# Reshaping a minibinder against a RelE/ParE family toxin

The target, a type II toxin-antitoxin system RelE/ParE family toxin from Aeromonas: MSNLKIETANNQVVKCLRDLPEWVGQQFMVELESIASGHQPSMEIEHLTSVGKGVIELKINGRPAYRCVYTTKIEGKIVILHAFKKTKNGPDVHNCDVAKQRLKNL

The starting minibinder, 93 residues long: SLEEKYRRKLEEFLQTMRDLGFSEEDTQKAKKLAEDFVKSAIGDSEEEIFKKILEARNKVSAIFKKKPEARKEAGFAFYKALHAAWQWLLSLQ

Predicted starting complex, target first:
Amino acid sequence: MSNLKIETANNQVVKCLRDLPEWVGQQFMVELESIASGHQPSMEIEHLTSVGKGVIELKINGRPAYRCVYTTKIEGKIVILHAFKKTKNGPDVHNCDVAKQRLKNL
Amino acid sequence: SLEEKYRRKLEEFLQTMRDLGFSEEDTQKAKKLAEDFVKSAIGDSEEEIFKKILEARNKVSAIFKKKPEARKEAGFAFYKALHAAWQWLLSLQ
Repeated sequence: MSNLKIETANNQVVKCLRDLPEWVGQQFMVELESIASGHQPSMEIEHLTSVGKGVIELKINGRPAYRCVYTTKIEGKIVILHAFKKTKNGPDVHNCDVAKQRLKNL
Repeated sequence: SLEEKYRRKLEEFLQTMRDLGFSEEDTQKAKKLAEDFVKSAIGDSEEEIFKKILEARNKVSAIFKKKPEARKEAGFAFYKALHAAWQWLLSLQ
């Protein structure tokens, strides 16, 4: 599982990534490159089964915390569905719904 | 200026590659990948620029795989340079 392409689901995801602090975006993109090259994630992850099979959330913990959601649904690719600053404790229904809708449109 | 920031970050990336032990040949290949991206992306929309950033990263990964222990640090420096280029390219619109 090497040389997967990395893509975003749509232009809104590009804007989400741009809105993150530079160091946060860098950490997520370097991690995704490592995963695309066949390595296991080094960040904490969560499988978002409520969003869909094969949907994974990368976590940067802290205050504030950040999240990046991607899928391996499409063969040969990692598709980034969402990236955001965590603003609340507990379930993140809104951001999961955003990722789910973008997954449906793939 | 944003152009000066990009050029500084690119030079920092190239020096990082040398410090990590990449050959001069591979360092120049990585430089060309960044310069070709910038040249090709003038006038592009934000999404087109970002797609080209991802393409450049996919191409440079073959070089970084030669030294897996250095891959994350080299990747950080490369993305910093391309991010600076991204901001500069957007400012030209």

The site centred on the target helix bearing Q26, M29, V30 and E33, flanked by a strand (K5 to T8) and a helix bearing V14, L17 and R18. The binder met it mainly through helices 3 and 4.

All structures were computer models, and all binding effects were predicted from them rather than measured. Each trial began from the best design so far, called the parent sequence. Residues below belong to the binder unless labelled as the target's.

## Trial 1

All told, the E46->Q/S61->V/F76->Y/W86->N variant was predicted to bind far more weakly than the parent sequence. It could not be placed reliably on the target. E46 had formed a salt bridge with target R18, and W86 had rested against that same arginine. Removing both charge and ring may have hurt, though neither change was tested alone.

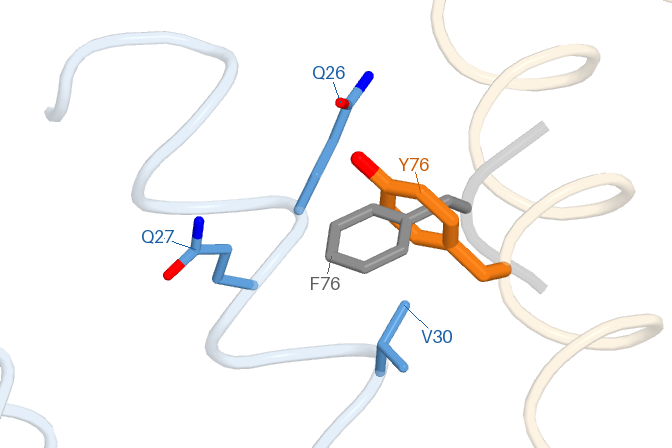
F76->Y beside target Q26, Q27 and V30, with the old side chain gray, the new one orange and target residues blue. Only one of the repeated predictions is pictured each time, with dashes for its possible hydrogen bonds; the discussion ignores those that don't recur across predictions.

## Trial 2

The binder with R57->W/K72->M/Y79->F/K80->F was a weaker predicted hit than the parent sequence. R57 and K72 had paired with target E33 and E31, salt bridges that neutral replacements cannot make. The variant's placement was uncertain, leaving its new contacts unknown.

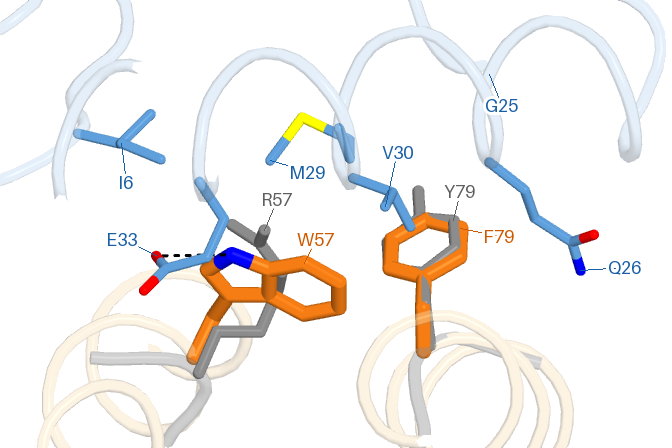
R57->W and Y79->F near target Q26, M29, V30 and E33.

## Trial 3

What R57->G/S61->A/A62->E/K72->R did was boost predicted binding greatly, and all four substitutions were carried forward. On helix 3, E62 gained a hydrogen bond to target N3, while G57 gave up arginine's hold on target M29 and E33. L54 now reached target M29, and position 61 remained peripheral. On helix 4, R72 kept the bridge to target E31 and added packing against target V30. Removing a long side chain at 57 may have let the helix settle, but the gain belonged to the group.

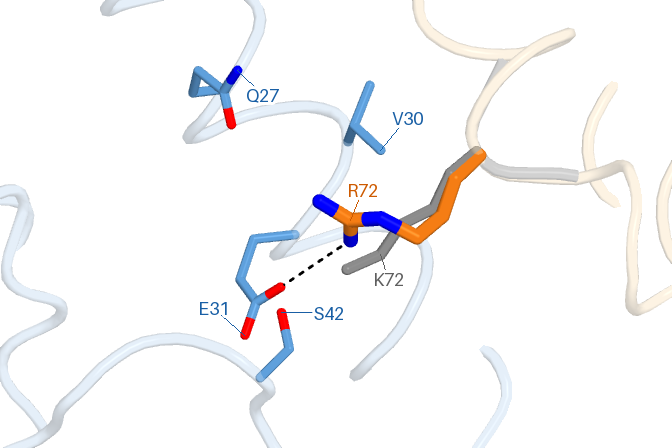
K72->R beside target V30, E31 and S42.

## Trial 4

The L54->A/N58->K/R72->L/H83->A variant bound far more weakly than its parent, by prediction. No dependable arrangement emerged. Alanine probably could not replace L54 against target I6, E7 and M29, and leucine could not pair with target E31. K58 also put a positive charge where asparagine had touched target K5.

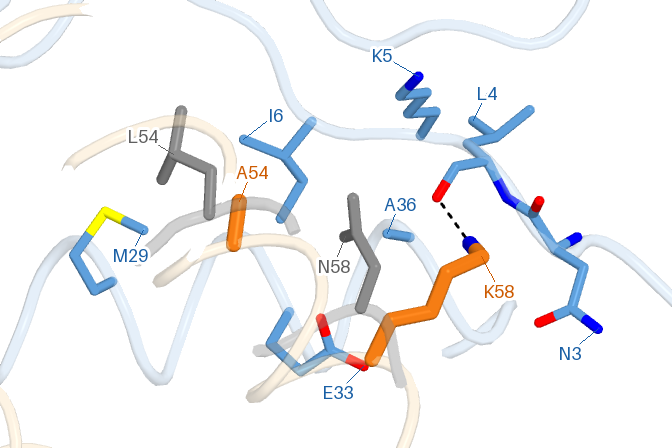
L54->A and N58->K near target K5, I6, M29 and E33.

## Trial 5

With F50->Q/L54->D/R72->L/Y79->F, the binder was a far weaker computed hit than the parent sequence. Its position on the target was unresolved. F50 had covered target T8, V14 and L17, so making both it and L54 polar plausibly spoiled a hydrophobic patch. Also removed were R72's charge and the Y79 hydroxyl, partners of target E31 and E33.

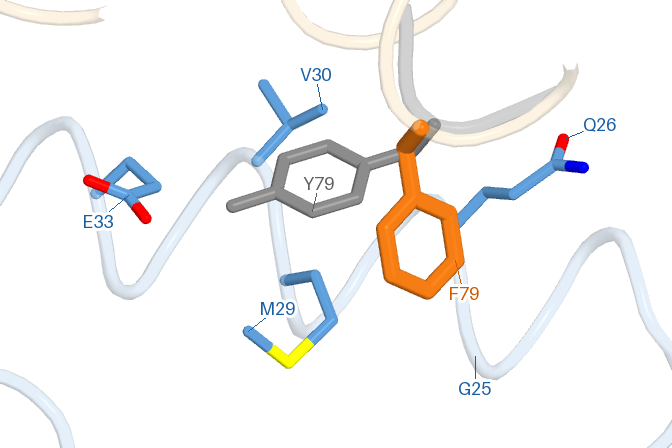
Y79->F near target M29, V30 and E33, with the variant overlaid on the parent's pose.

## Trial 6

H83->Y raised predicted binding sharply and joined the parent sequence. Histidine, on helix 4, had touched only target E22, whereas tyrosine lay across target E22, G25 and Q26. Glycine leaves an opening on a helix surface, and the larger ring probably filled the one at target G25. R72 also gained hydrogen bonds to target S34 and S42.

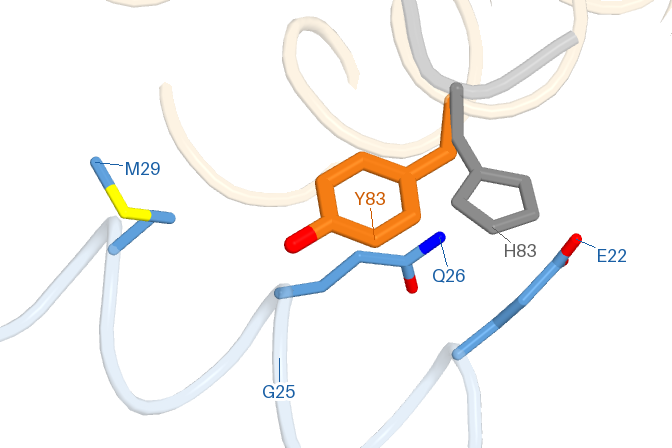
H83->Y beside target E22, G25 and Q26.

## Trial 7

Overall, the T16->K/A61->S/E62->A/R72->K variant was expected to bind much like its parent, which was retained. S61 added hydrogen bonds to target N3 and E33, perhaps offsetting the bond lost with E62. K72 preserved the bridge to target E31, suggesting that either positive side chain could serve. Position 16 lay off the interface.

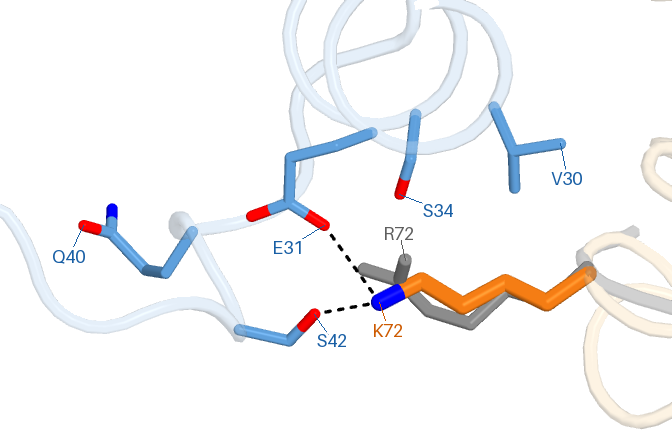
R72->K beside target V30, E31, S34 and S42.

## Trial 8

The binder with R71->Y was a weaker predicted hit than the parent sequence. On helix 4, arginine had hydrogen-bonded to target S34 and leaned on target H39. Tyrosine instead packed against target S34 and bonded to target S37 and the backbone of target E33. That exchange did not readily explain the decline.

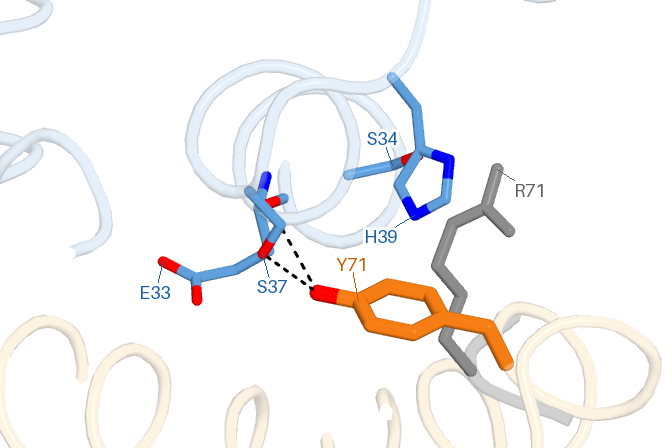
R71->Y among target E33, S34, S37 and H39.

## Trial 9

What G75->F did, basically, was leave predicted binding as it was, so it was not kept. Glycine on helix 4 had only grazed target V30, while the ring reached target E33. Hydrogen bonds from N58 and K65 disappeared and R71 switched partners, possibly cancelling the added packing.

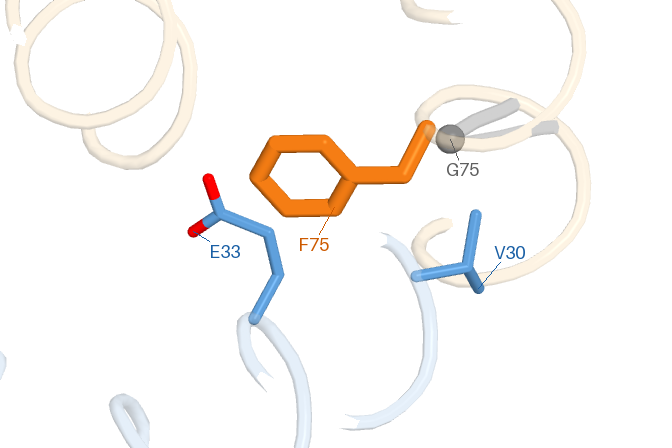
G75->F beside target V30 and E33.

## Trial 10

The Y83->S variant was predicted to bind far more weakly than its parent. Serine made a hydrogen bond to target Q26 but surrendered the ring's coverage of target E22, G25 and Q26. Broad packing therefore seemed more valuable here than a hydroxyl alone.

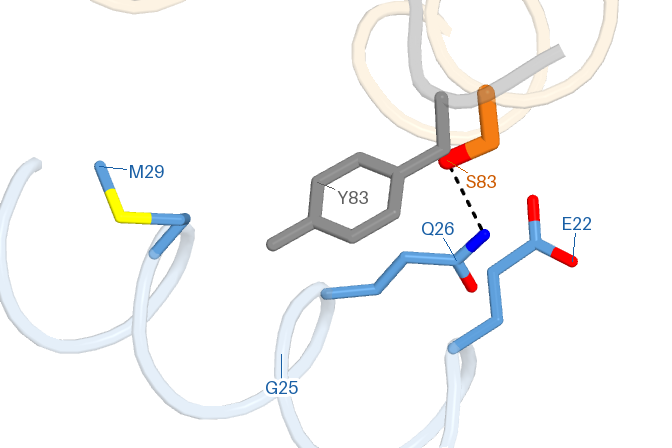
Y83->S beside target E22, G25 and Q26.

## Trial 11

With G57->K, the binder was a far weaker modelled hit than the parent sequence. Lysine restored a salt bridge to target E33 and touched target M29, but L54 lost its own contact with that methionine. As with the original arginine, a long side chain here apparently obstructed neighbouring packing, despite its complementary charge.

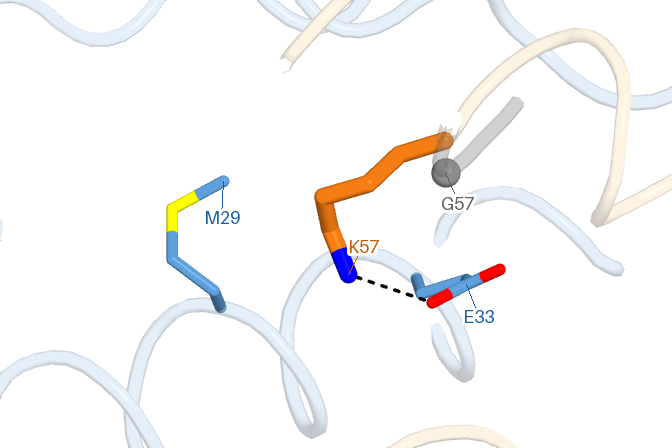
G57->K beside target M29 and E33.

## Trial 12

The effect of L54->E/V60->I/R71->K/K80->A was to cut predicted binding severely. E54 merely brushed target I6, where leucine had nestled against target I6, E7 and M29. A charge probably suited this largely nonpolar patch poorly, although K71 also lost arginine's contacts with target S34 and H39. Positions 60 and 80 had little contact before or after.

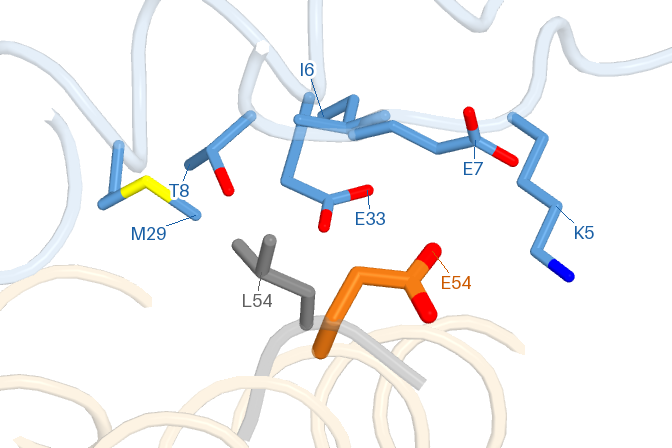
L54->E near target I6, E7 and M29.

## Trial 13

All told, the F50->R/K51->E/E62->D/R72->Y variant was computed to bind far more weakly than its parent. With no trustworthy model of the complex, only the old contacts offered clues. R50 brought a charge to the position facing target V14 and L17, and Y72 removed the one that had paired with target E31.

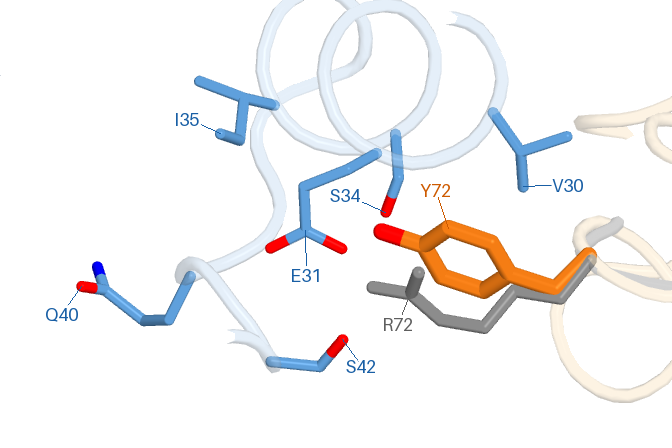
R72->Y near target V30, E31, S34 and S42, with the variant overlaid on the parent's pose.

## Trial 14

The binder with V60->A/R71->M/G75->L/F76->L was a stronger predicted hit and became the parent sequence. L75 packed against target V30 and E33, while L76 kept target V30 but released target Q26 and Q27. M71 settled against target S37, and A60 made no lasting contact. The leucines may have fitted around the target's valine better as a pair, but no substitution was isolated.

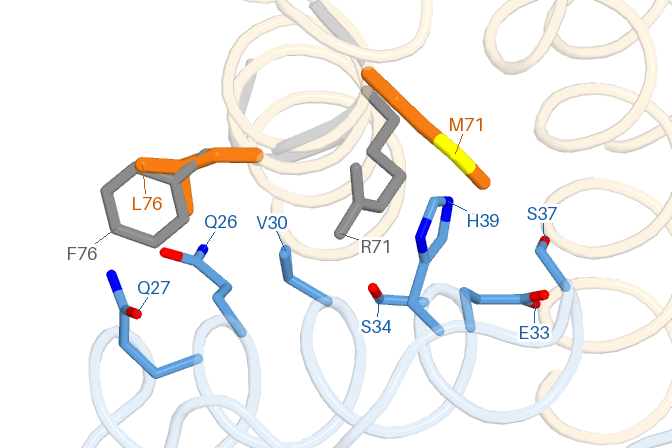
F76->L and R71->M near target Q26, Q27, V30, S34, S37 and H39.

## Trial 15

I42->K left predicted binding essentially unchanged and was not adopted. Neither side chain at this loop position engaged the target. Hydrogen bonds appeared elsewhere, from N58 to target E33 and from Q87 to target E22, without evident benefit.

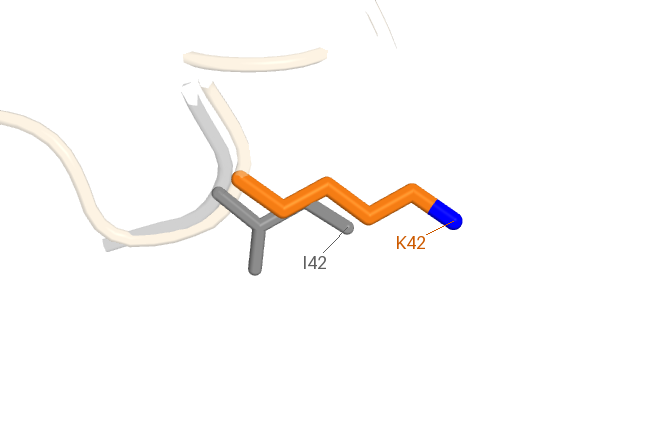
I42->K, with no target residue near enough to draw.

## Trial 16

The K5->R/F50->Y/L75->M/L90->Y variant was predicted to bind more weakly than its parent. Y50 held target V14 and L17 but lost target T8, and Y90 scarcely reached target R18, against which leucine had packed. R5 and M75 kept their predecessors' contacts, so poorer fit at 50 or 90 was a plausible cause.

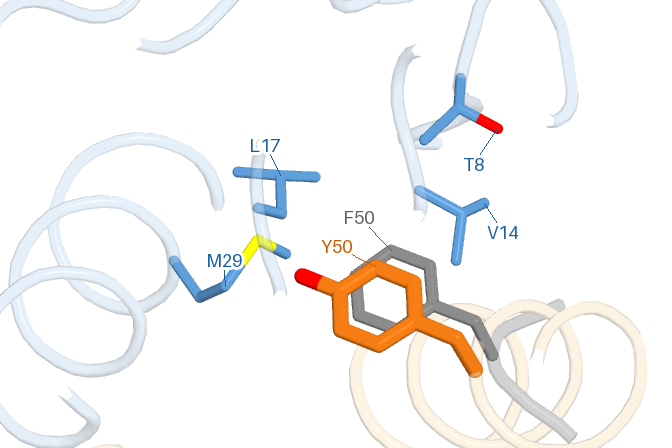
F50->Y beside target T8, V14 and L17.

## The resulting design

The best design came from trial 14 and included the substitutions from trials 3 and 6. It had a confidently modelled interface and was predicted to bind far more strongly than the starting minibinder.

Its sequence: SLEEKYRRKLEEFLQTMRDLGFSEEDTQKAKKLAEDFVKSAIGDSEEEIFKKILEAGNKAAEIFKKKPEAMREALLAFYKALYAAWQWLLSLQ

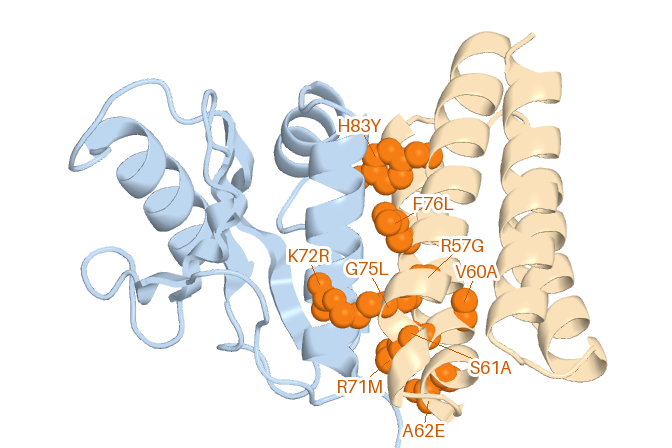
The final complex, with the target pale blue, the binder pale orange and side chains that differ from the start as orange spheres.

## What this target wants from a binder

On helix 3, the predictions favored hydrophobic side chains: F50 against target T8, V14 and L17, and L54 against target I6 and M29, with glycine leaving room at 57. On helix 4, they favored a large aromatic ring at 83, over target G25, and a positive charge at 72, opposite target E31. Leucines at 75 and 76, around target V30, were favored as part of a group with M71 and A60. The best design also retained Y79 against target M29 and E33, and E46, W86 and L90 around target R18, though none of these was tested alone.

The clearest predicted liabilities were lysine at 57, serine at 83 and, less severely, tyrosine at 71. Polar or charged residues at 50 or 54 and neutral ones at 72 also fared poorly, always alongside other substitutions. An added hydrogen bond or salt bridge did not pay off at 83 or 57, where it came at the expense of packing.